The target is an NTF2 domain-containing protein from Acytosteliaceae.

Target sequence: MFNITSTTSTNGKDKDKEEANFKKQMDNVYLTSQTAEAFVKDNYYNFLDNDRSKLLRLYKENSMVLWNGTELRGLEKIEGLYRELPPTVHKVECYDAQYILGTNQQVTSMMITVSGKVTLAGQVTHQFQQTLVLTKDPVNQNFYLGNDCMRLTSTCT

Starting minibinder: MNILQFQLSYSSKKPLSREELREEFEKQSAPYKDELTDKQKEMIFEFVYEQSQKFGRKVRPRFTKN

Computed backbone of the complex, before any changes:
Amino acid sequence: MFNITSTTSTNGKDKDKEEANFKKQMDNVYLTSQTAEAFVKDNYYNFLDNDRSKLLRLYKENSMVLWNGTELRGLEKIEGLYRELPPTVHKVECYDAQYILGTNQQVTSMMITVSGKVTLAGQVTHQFQQTLVLTKDPVNQNFYLGNDCMRLTSTCT
Amino acid sequence: MNILQFQLSYSSKKPLSREELREEFEKQSAPYKDELTDKQKEMIFEFVYEQSQKFGRKVRPRFTKN
Repeated sequence: MFNITSTTSTNGKDKDKEEANFKKQMDNVYLTSQTAEAFVKDNYYNFLDNDRSKLLRLYKENSMVLWNGTELRGLEKIEGLYRELPPTVHKVECYDAQYILGTNQQVTSMMITVSGKVTLAGQVTHQFQQTLVLTKDPVNQNFYLGNDCMRLTSTCT
Repeated sequence: MNILQFQLSYSSKKPLSREELREEFEKQSAPYKDELTDKQKEMIFEFVYEQSQKFGRKVRPRFTKN
């Protein structure tokens, strides 16, 4: 009885799979790059500093905010936060963006970590770190701000 | 399961010139020289440069493996 040691190379199939995985990663990084830049530059901080009524449109009822240690769940609580928050001016110094894959290998979330400075009421400037998680709504496939975690790092004890 | 991933890091600083970015890219990618073909490295480099020019920001690649 002969065992046929197959010399059927997996090199061709491995190369095809590797090239497809690379292209998929490039597509995901491209999507994440475009989305994060628009969100950070044109949406979140622009709305927070200049038009907070538009900021609330980024959230849904299942959104959660952790604002300098205080947890706020749902639109009513989040609106209350921004109604009471003094005027802000943010200067974003850097950010990183990372896509997150679901079980079907599609992007389901994007995590954006932001560092910079914020000036409150035109008086006090703090260093801040913030994590913004954009979550894909499974019904309409649009991204919304599912989690928002802000920390004034100059005040940590 | 050890897939090399890359992500972009952005700052408010002035974009790197193509030459400056090439130097940064070679430094960042060097530990993973066996994980990427020359074609793949060039595709990533050009993508990073294009994003930096489009956004008017300093953009750097970051590579991650398990």

All the structures and binding outcomes here are computed predictions, not measurements.

The first candidate makes two changes in the binder's second helix, Q51F and F55Y. It would seem that they leave predicted affinity lower. Q51 hydrogen-bonds to the target's S33 and Q34, whereas phenylalanine can only rest against them. Y55 keeps the old ring's contact with target E37 but loses S33 and Q34, and binder K54 loses its hydrogen bond to Q34. The missing polar contacts may be the cost, though neither change is tested alone.

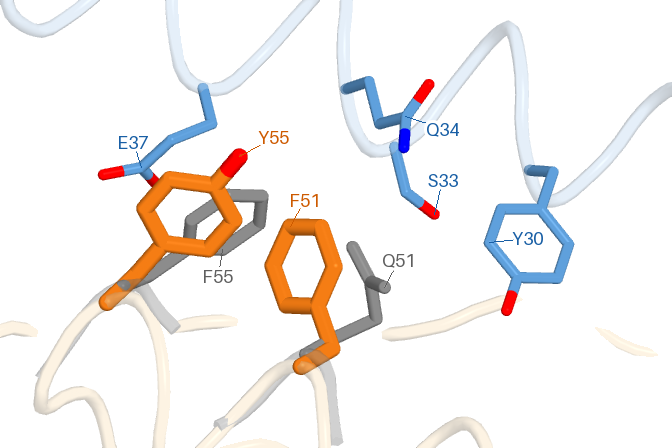
Q51F and F55Y near target Y30, S33, Q34 and E37, with old side chains in gray, new ones in orange and target residues in blue. In every panel, a dashed line is a polar contact in that particular model; the text goes by what most predictions agree on, which may be fewer bonds.

Next comes R57W, in the loop after that helix. Here's the takeaway: predicted binding deteriorates. The arginine forms a salt bridge with the target's E37, while tryptophan lies against its K41, V92 and Y95. In this design, the new packing apparently does not repay the loss of the charge pair.

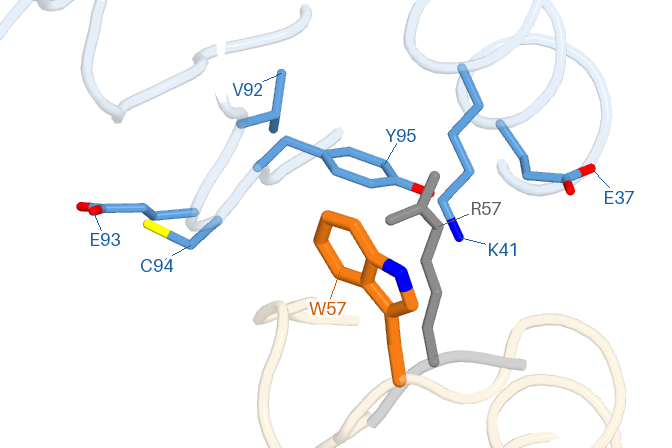
R57W with target E37, K41, V92 and Y95.

S11Y puts an aromatic ring on the binder's first strand. In summary, it is a predicted improvement. Both serine and tyrosine touch the target's C94, so there is no new partner to explain the gain, although the larger side chain may cover that spot more fully. The S11Y design becomes the current lead.

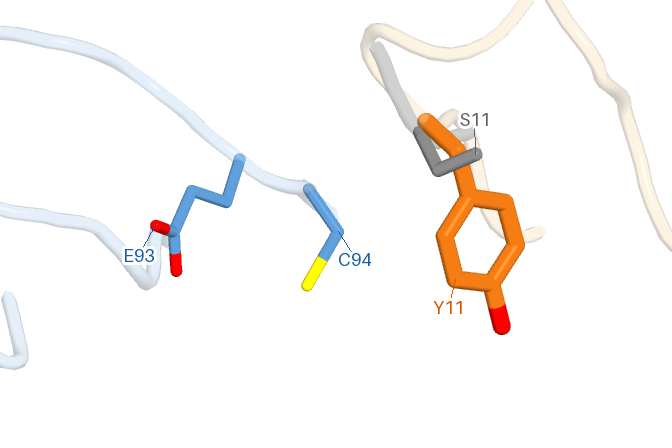
S11Y beside target E93 and C94.

The binder bearing L8Y, on the same strand, is predicted to fall far short of the current lead. In the lead, L8 only grazes the target's Y95, D96 and A97, while the tyrosine settles against target V29. That contact does not explain the drop; perhaps a bulky ring with a polar tip is hard to accommodate here.

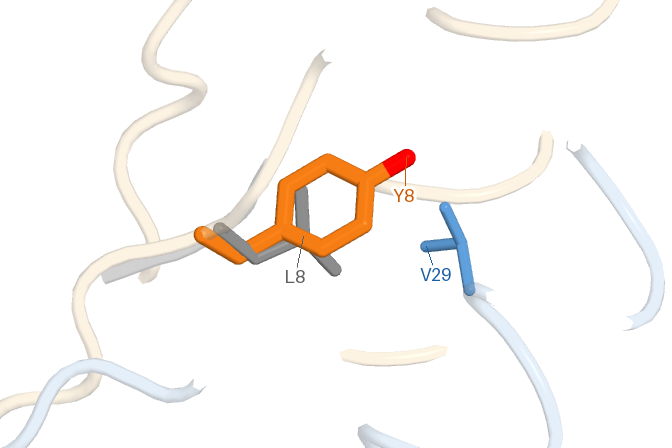
L8Y next to target V29.

F55S trims a ring from the second helix, and the computed verdict is strongly detrimental. F55 leans on the target's E37, which serine hardly reaches. The binder's Q51 also loses its hydrogen bond to target S33, and its R57 stops packing against E37, suggesting that the ring helps organize its neighbors in this design.

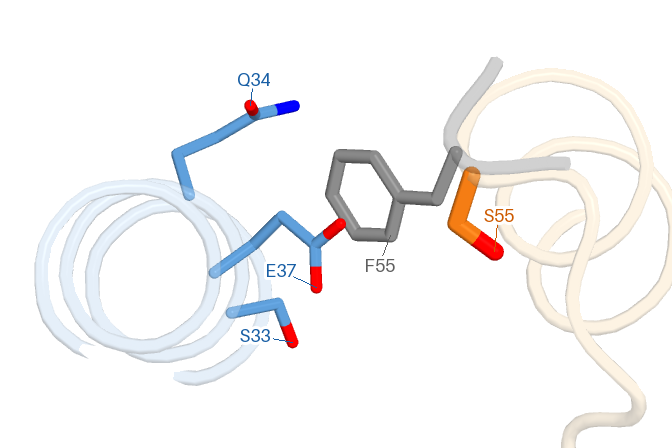
F55S with target S33, Q34 and E37.

Swapped into the current lead, which now carries Y11, R57W impairs predicted binding. Once again the salt bridge to the target's E37 gives way to packing against its K41, V92 and Y95. A new backbone hydrogen bond from binder F55 to target K41 does not appear to make up the difference.

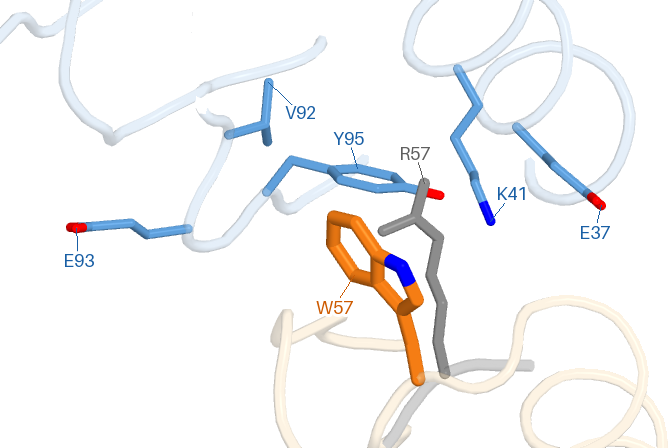
R57W among target E37, K41, V92, E93 and Y95.

F6Q puts a polar amide on the first strand, and it would seem to leave predicted affinity far lower. F6 nestles against the target's Q25, M26 and V29 and makes a backbone hydrogen bond to Q25. The glutamine variant cannot be placed reliably on the target, so its contacts are unknown. A reasonable inference is that the ring is a hydrophobic anchor.

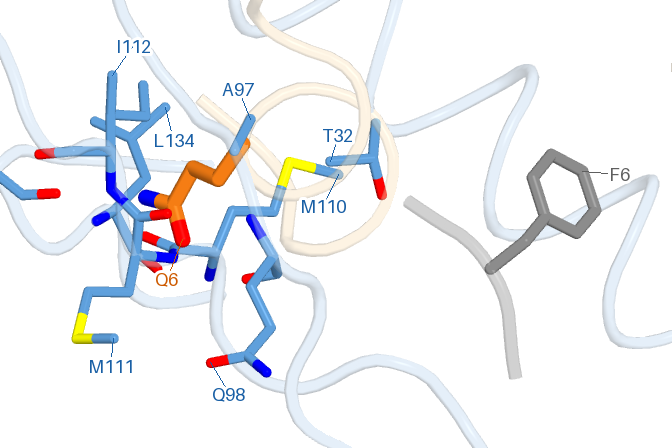
The F6Q variant laid onto the earlier design's pose, with target residues including T32, A97, Q98 and M110.

The next candidate pairs S29A, in the first helix, with R57W. The takeaway is that modelled binding gets worse. Binder position 29 has no lasting contact with the target as either serine or alanine, and W57 makes its familiar trade of target E37 for K41, V92 and Y95. The result resembles R57W alone, with no sign that S29A helps.

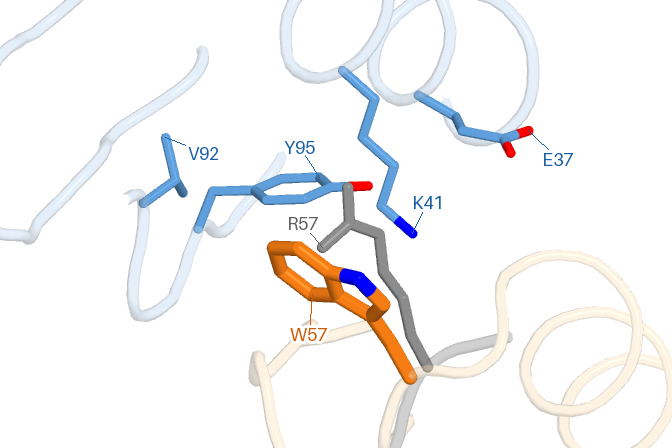
R57W near target E37, K41, V92 and Y95.

Y10F on the first strand and F47L on the second helix add up to a predicted improvement. Without its hydroxyl, residue 10 packs against the target's S33 instead of hydrogen-bonding to it, and keeps both its packing and its backbone pairing with target Y95. L47 covers the same target residues as F47: M26, V29 and Y30.

Nearby, binder Q7 gains contact with target Q98 and Y99, and binder L8 with V29. The strand may be seating more snugly, though the credit cannot be divided between the changes. Both go into the current lead.

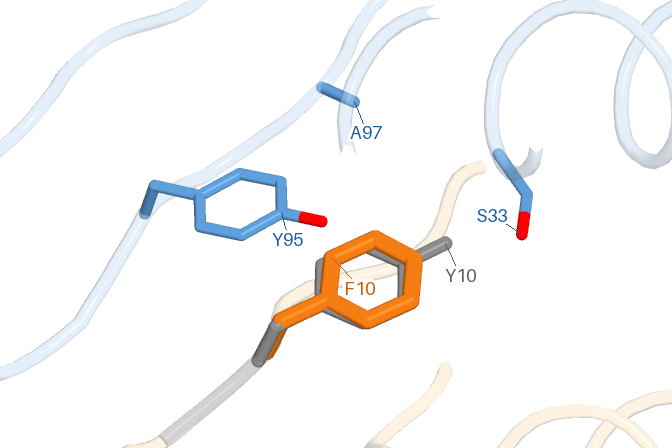
Y10F with target S33, Y95 and A97.

With Q5N and F10L, both on the first strand, the binder badly underperforms the current lead in the predictions. Residue 5 only brushes the target's Q25 either way. L10 preserves the contacts with target Y95 but no longer reaches S33, and binder Q7 exchanges its packing against Q98 and Y99 for a hydrogen bond to Q98. Losing the ring is the likelier cause, although Q5N cannot be cleared.

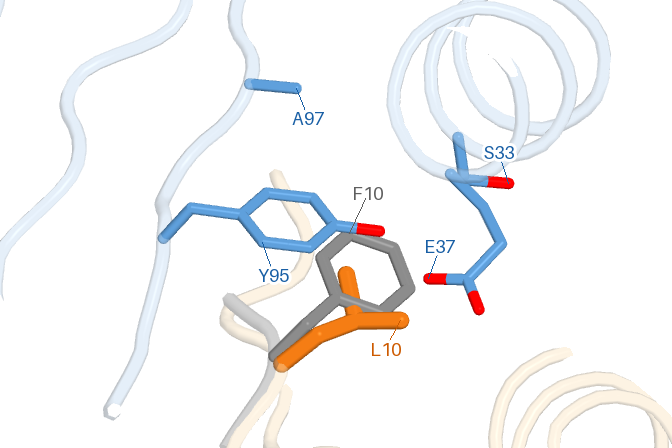
F10L beside target S33, E37, Y95 and A97.

For S9D, also on the strand, the predicted verdict is sharply detrimental. Serine hydrogen-bonds to the target's D96, while aspartate brings a negative charge up against that negative side chain. Repulsion plausibly disturbs the strand, since the backbone hydrogen bond between binder L8 and target A97 disappears too.

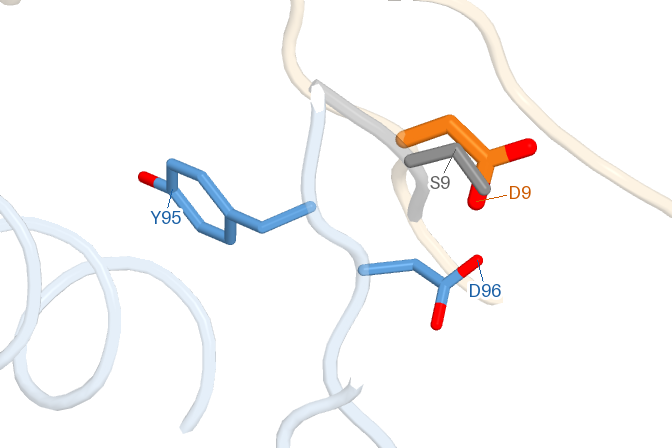
S9D next to target Y95 and D96.

Placed in the current lead, S9A does not appreciably alter predicted binding. Alanine gives up the hydrogen bond to the target's D96 and only skims Y95 and D96. That bond therefore looks dispensable, which suggests that aspartate's problem is the charge or bulk it adds. The lead keeps S9.

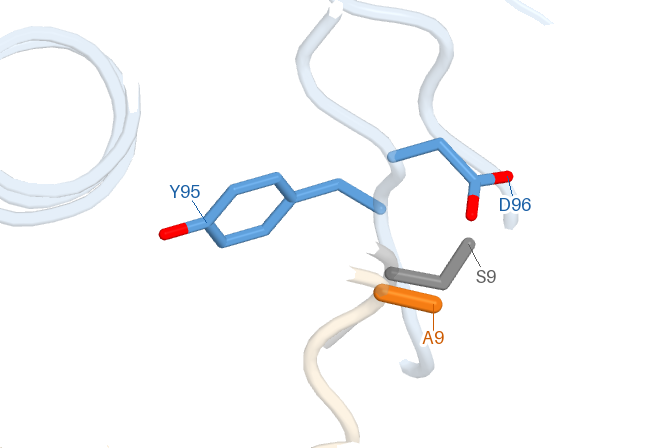
S9A next to target Y95 and D96.

Another candidate combines M1G at the N-terminus, Q5I on the strand and Q51E on the second helix. Together they appear to leave computed affinity much lower. Residue 1 has no steady hold on the target, and residue 5 still only grazes its Q25. E51 retains glutamine's contacts with target Y30 and Q34 and even adds a hydrogen bond to S33.

Elsewhere, though, binder L8 and S12 lose hydrogen bonds to the backbone of target A97 and E93, respectively. A new negative charge in the neighborhood of target E37 might also hurt, but this candidate does not isolate it.

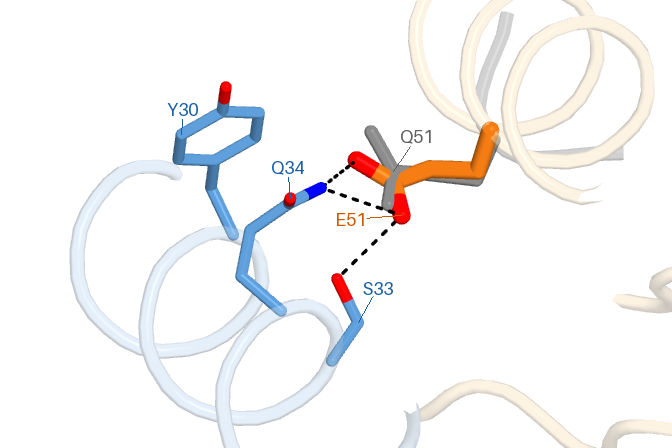
Q51E with target Y30, S33 and Q34.

F55S returns, now in a lead carrying F10 and L47. Here's the takeaway: predicted binding improves. The ring touches the target's S33, Q34 and E37, and serine keeps only E37. But binder Q51 now packs against target S33, and binder K54 gains a hydrogen bond to target Y30.

The same change was very costly before Y10F and F47L, so those changes may let the helix settle differently once the ring is gone. S55 joins the current lead.

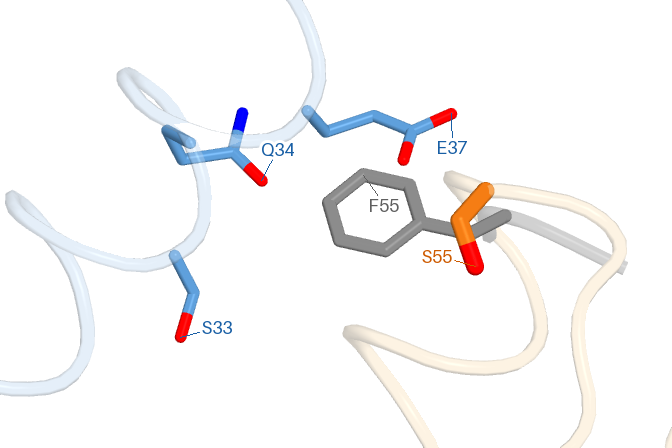
F55S beside target S33, Q34 and E37.

The summary for K54M, one position back on the helix, is a large predicted setback. Methionine cannot replace lysine's hydrogen bond to the target's Y30 and makes only glancing contact with its Q34. Binder Q51 loses its bond to Q34, and binder R57 its packing against E37 and Y95. With S55 in place, the lysine may be steadying this end of the helix.

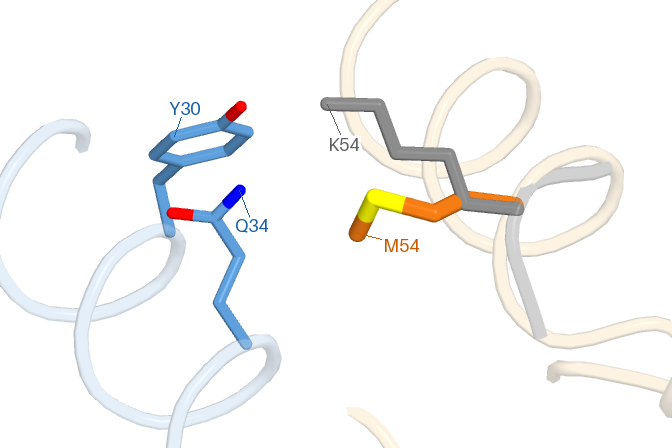
K54M near target Y30 and Q34.

The binder bearing S12N, in the loop after the first strand, and N66Q, at the C-terminus, is predicted to perform like the current lead. N12 maintains backbone pairing and packing with the target's E93 but lacks serine's hydrogen bond to the backbone of V92, apparently at little cost. Residue 66 has no stable target contact in either form. Neither change is kept.

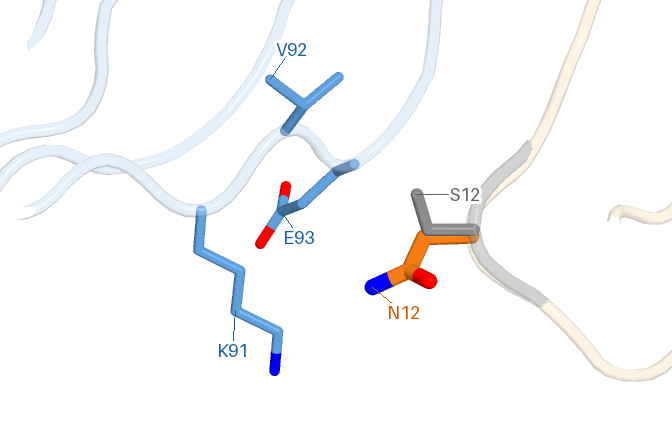
S12N with target K91, V92 and E93.

F10Y restores the strand's original tyrosine, alongside K39R and I44Y in the second helix. The computed verdict is heavily detrimental. Y10 regains its hydrogen bond to the target's S33. R39, at a previously uninvolved position, forms a salt bridge with target E19 but also approaches the positive K23. Residue 44 moves from target F22 to M26.

Meanwhile, the binder's L4 and F6 lose their backbone hydrogen bonds to target Q25, and F6 shifts from V29 toward F22. The bulkier Y44 may be displacing that anchor, although any of the three changes could contribute.

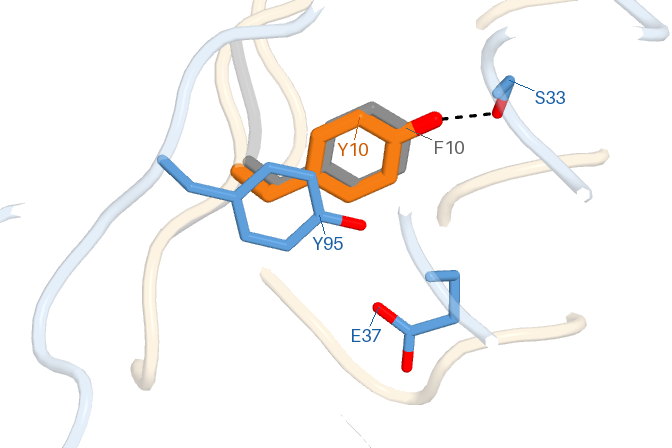
F10Y beside target S33, E37 and Y95.

Swapped into the current lead together, Q5I and S12N make no real difference to predicted binding. Isoleucine, like glutamine, scarcely meets the target's Q25, and N12 again holds target E93 without the bond to V92. This makes Q5I a less likely culprit in its earlier combination with M1G and Q51E. The lead stays as it is.

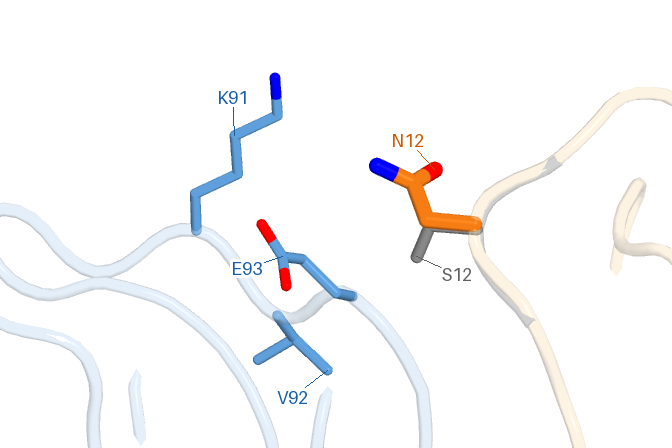
S12N near target K91, V92 and E93.

Three loop changes come together in N2P, S12N and R57W. It would seem that they leave predicted affinity higher. P2 lightly touches the target's N21 and Q25, where asparagine had no steady contact. N12 holds target E93 and this time keeps the hydrogen bond to the V92 backbone. W57 gives up the E37 salt bridge to lie against target K41, V92 and Y95, while binder S55 trades its E37 contact for a backbone hydrogen bond to K41.

R57W lost out in every earlier design, all of which had Y10, F47 and F55. The remodelled surroundings may suit it better, or its companion changes may supply the gain. All three are carried forward.

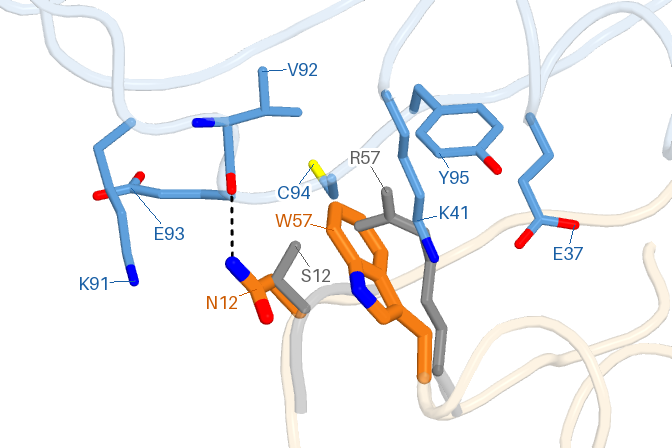
R57W and S12N with target E37, K41 and the stretch from K91 to Y95.

That candidate is the best design overall. It carries N2P, Y10F, S11Y, S12N, F47L, F55S and R57W, has a confidently modelled interface, and is predicted to bind far better than the starting binder.

Final sequence: MPILQFQLSFYNKKPLSREELREEFEKQSAPYKDELTDKQKEMIFELVYEQSQKSGWKVRPRFTKN

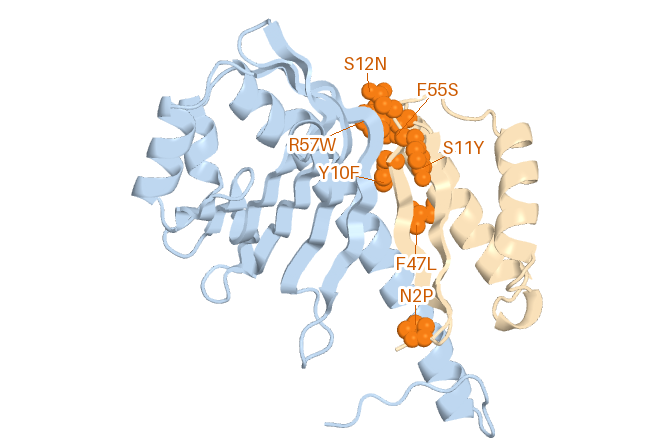
The whole final complex, with the target in pale blue, the binder in pale orange and side chains that differ from the start as orange spheres.

The predictions favor a binder that pairs its backbone with the target's strand around E93 and Y95 while covering the helical patch of F22, M26, V29 and Y30 with mostly hydrophobic side chains. On the binder's strand, that means phenylalanine at 6, leucine rather than tyrosine at 8, and tyrosine at 11 over target C94. Phenylalanine at 10 is favored together with leucine at 47, which shares the helical patch with binder Q40, M43 and I44. Binder position 9 accepts serine or alanine, and position 12 serine or asparagine.

Toward the end of the binder's second helix, the predictions favor polar residues: glutamine at 51 for target Q34, lysine at 54 and, once F10 and L47 are present, serine at 55. Tryptophan at 57, against target K41, V92 and Y95, comes out ahead only in that setting and alongside P2 and N12; in the earlier designs, arginine paired with target E37 does better. The clearest things to avoid are a negative charge facing target D96, a polar replacement for binder F6, a bulky ring at 8 and methionine at 54. Choices at binder positions 55 and 57 are best judged together with the rest of the interface.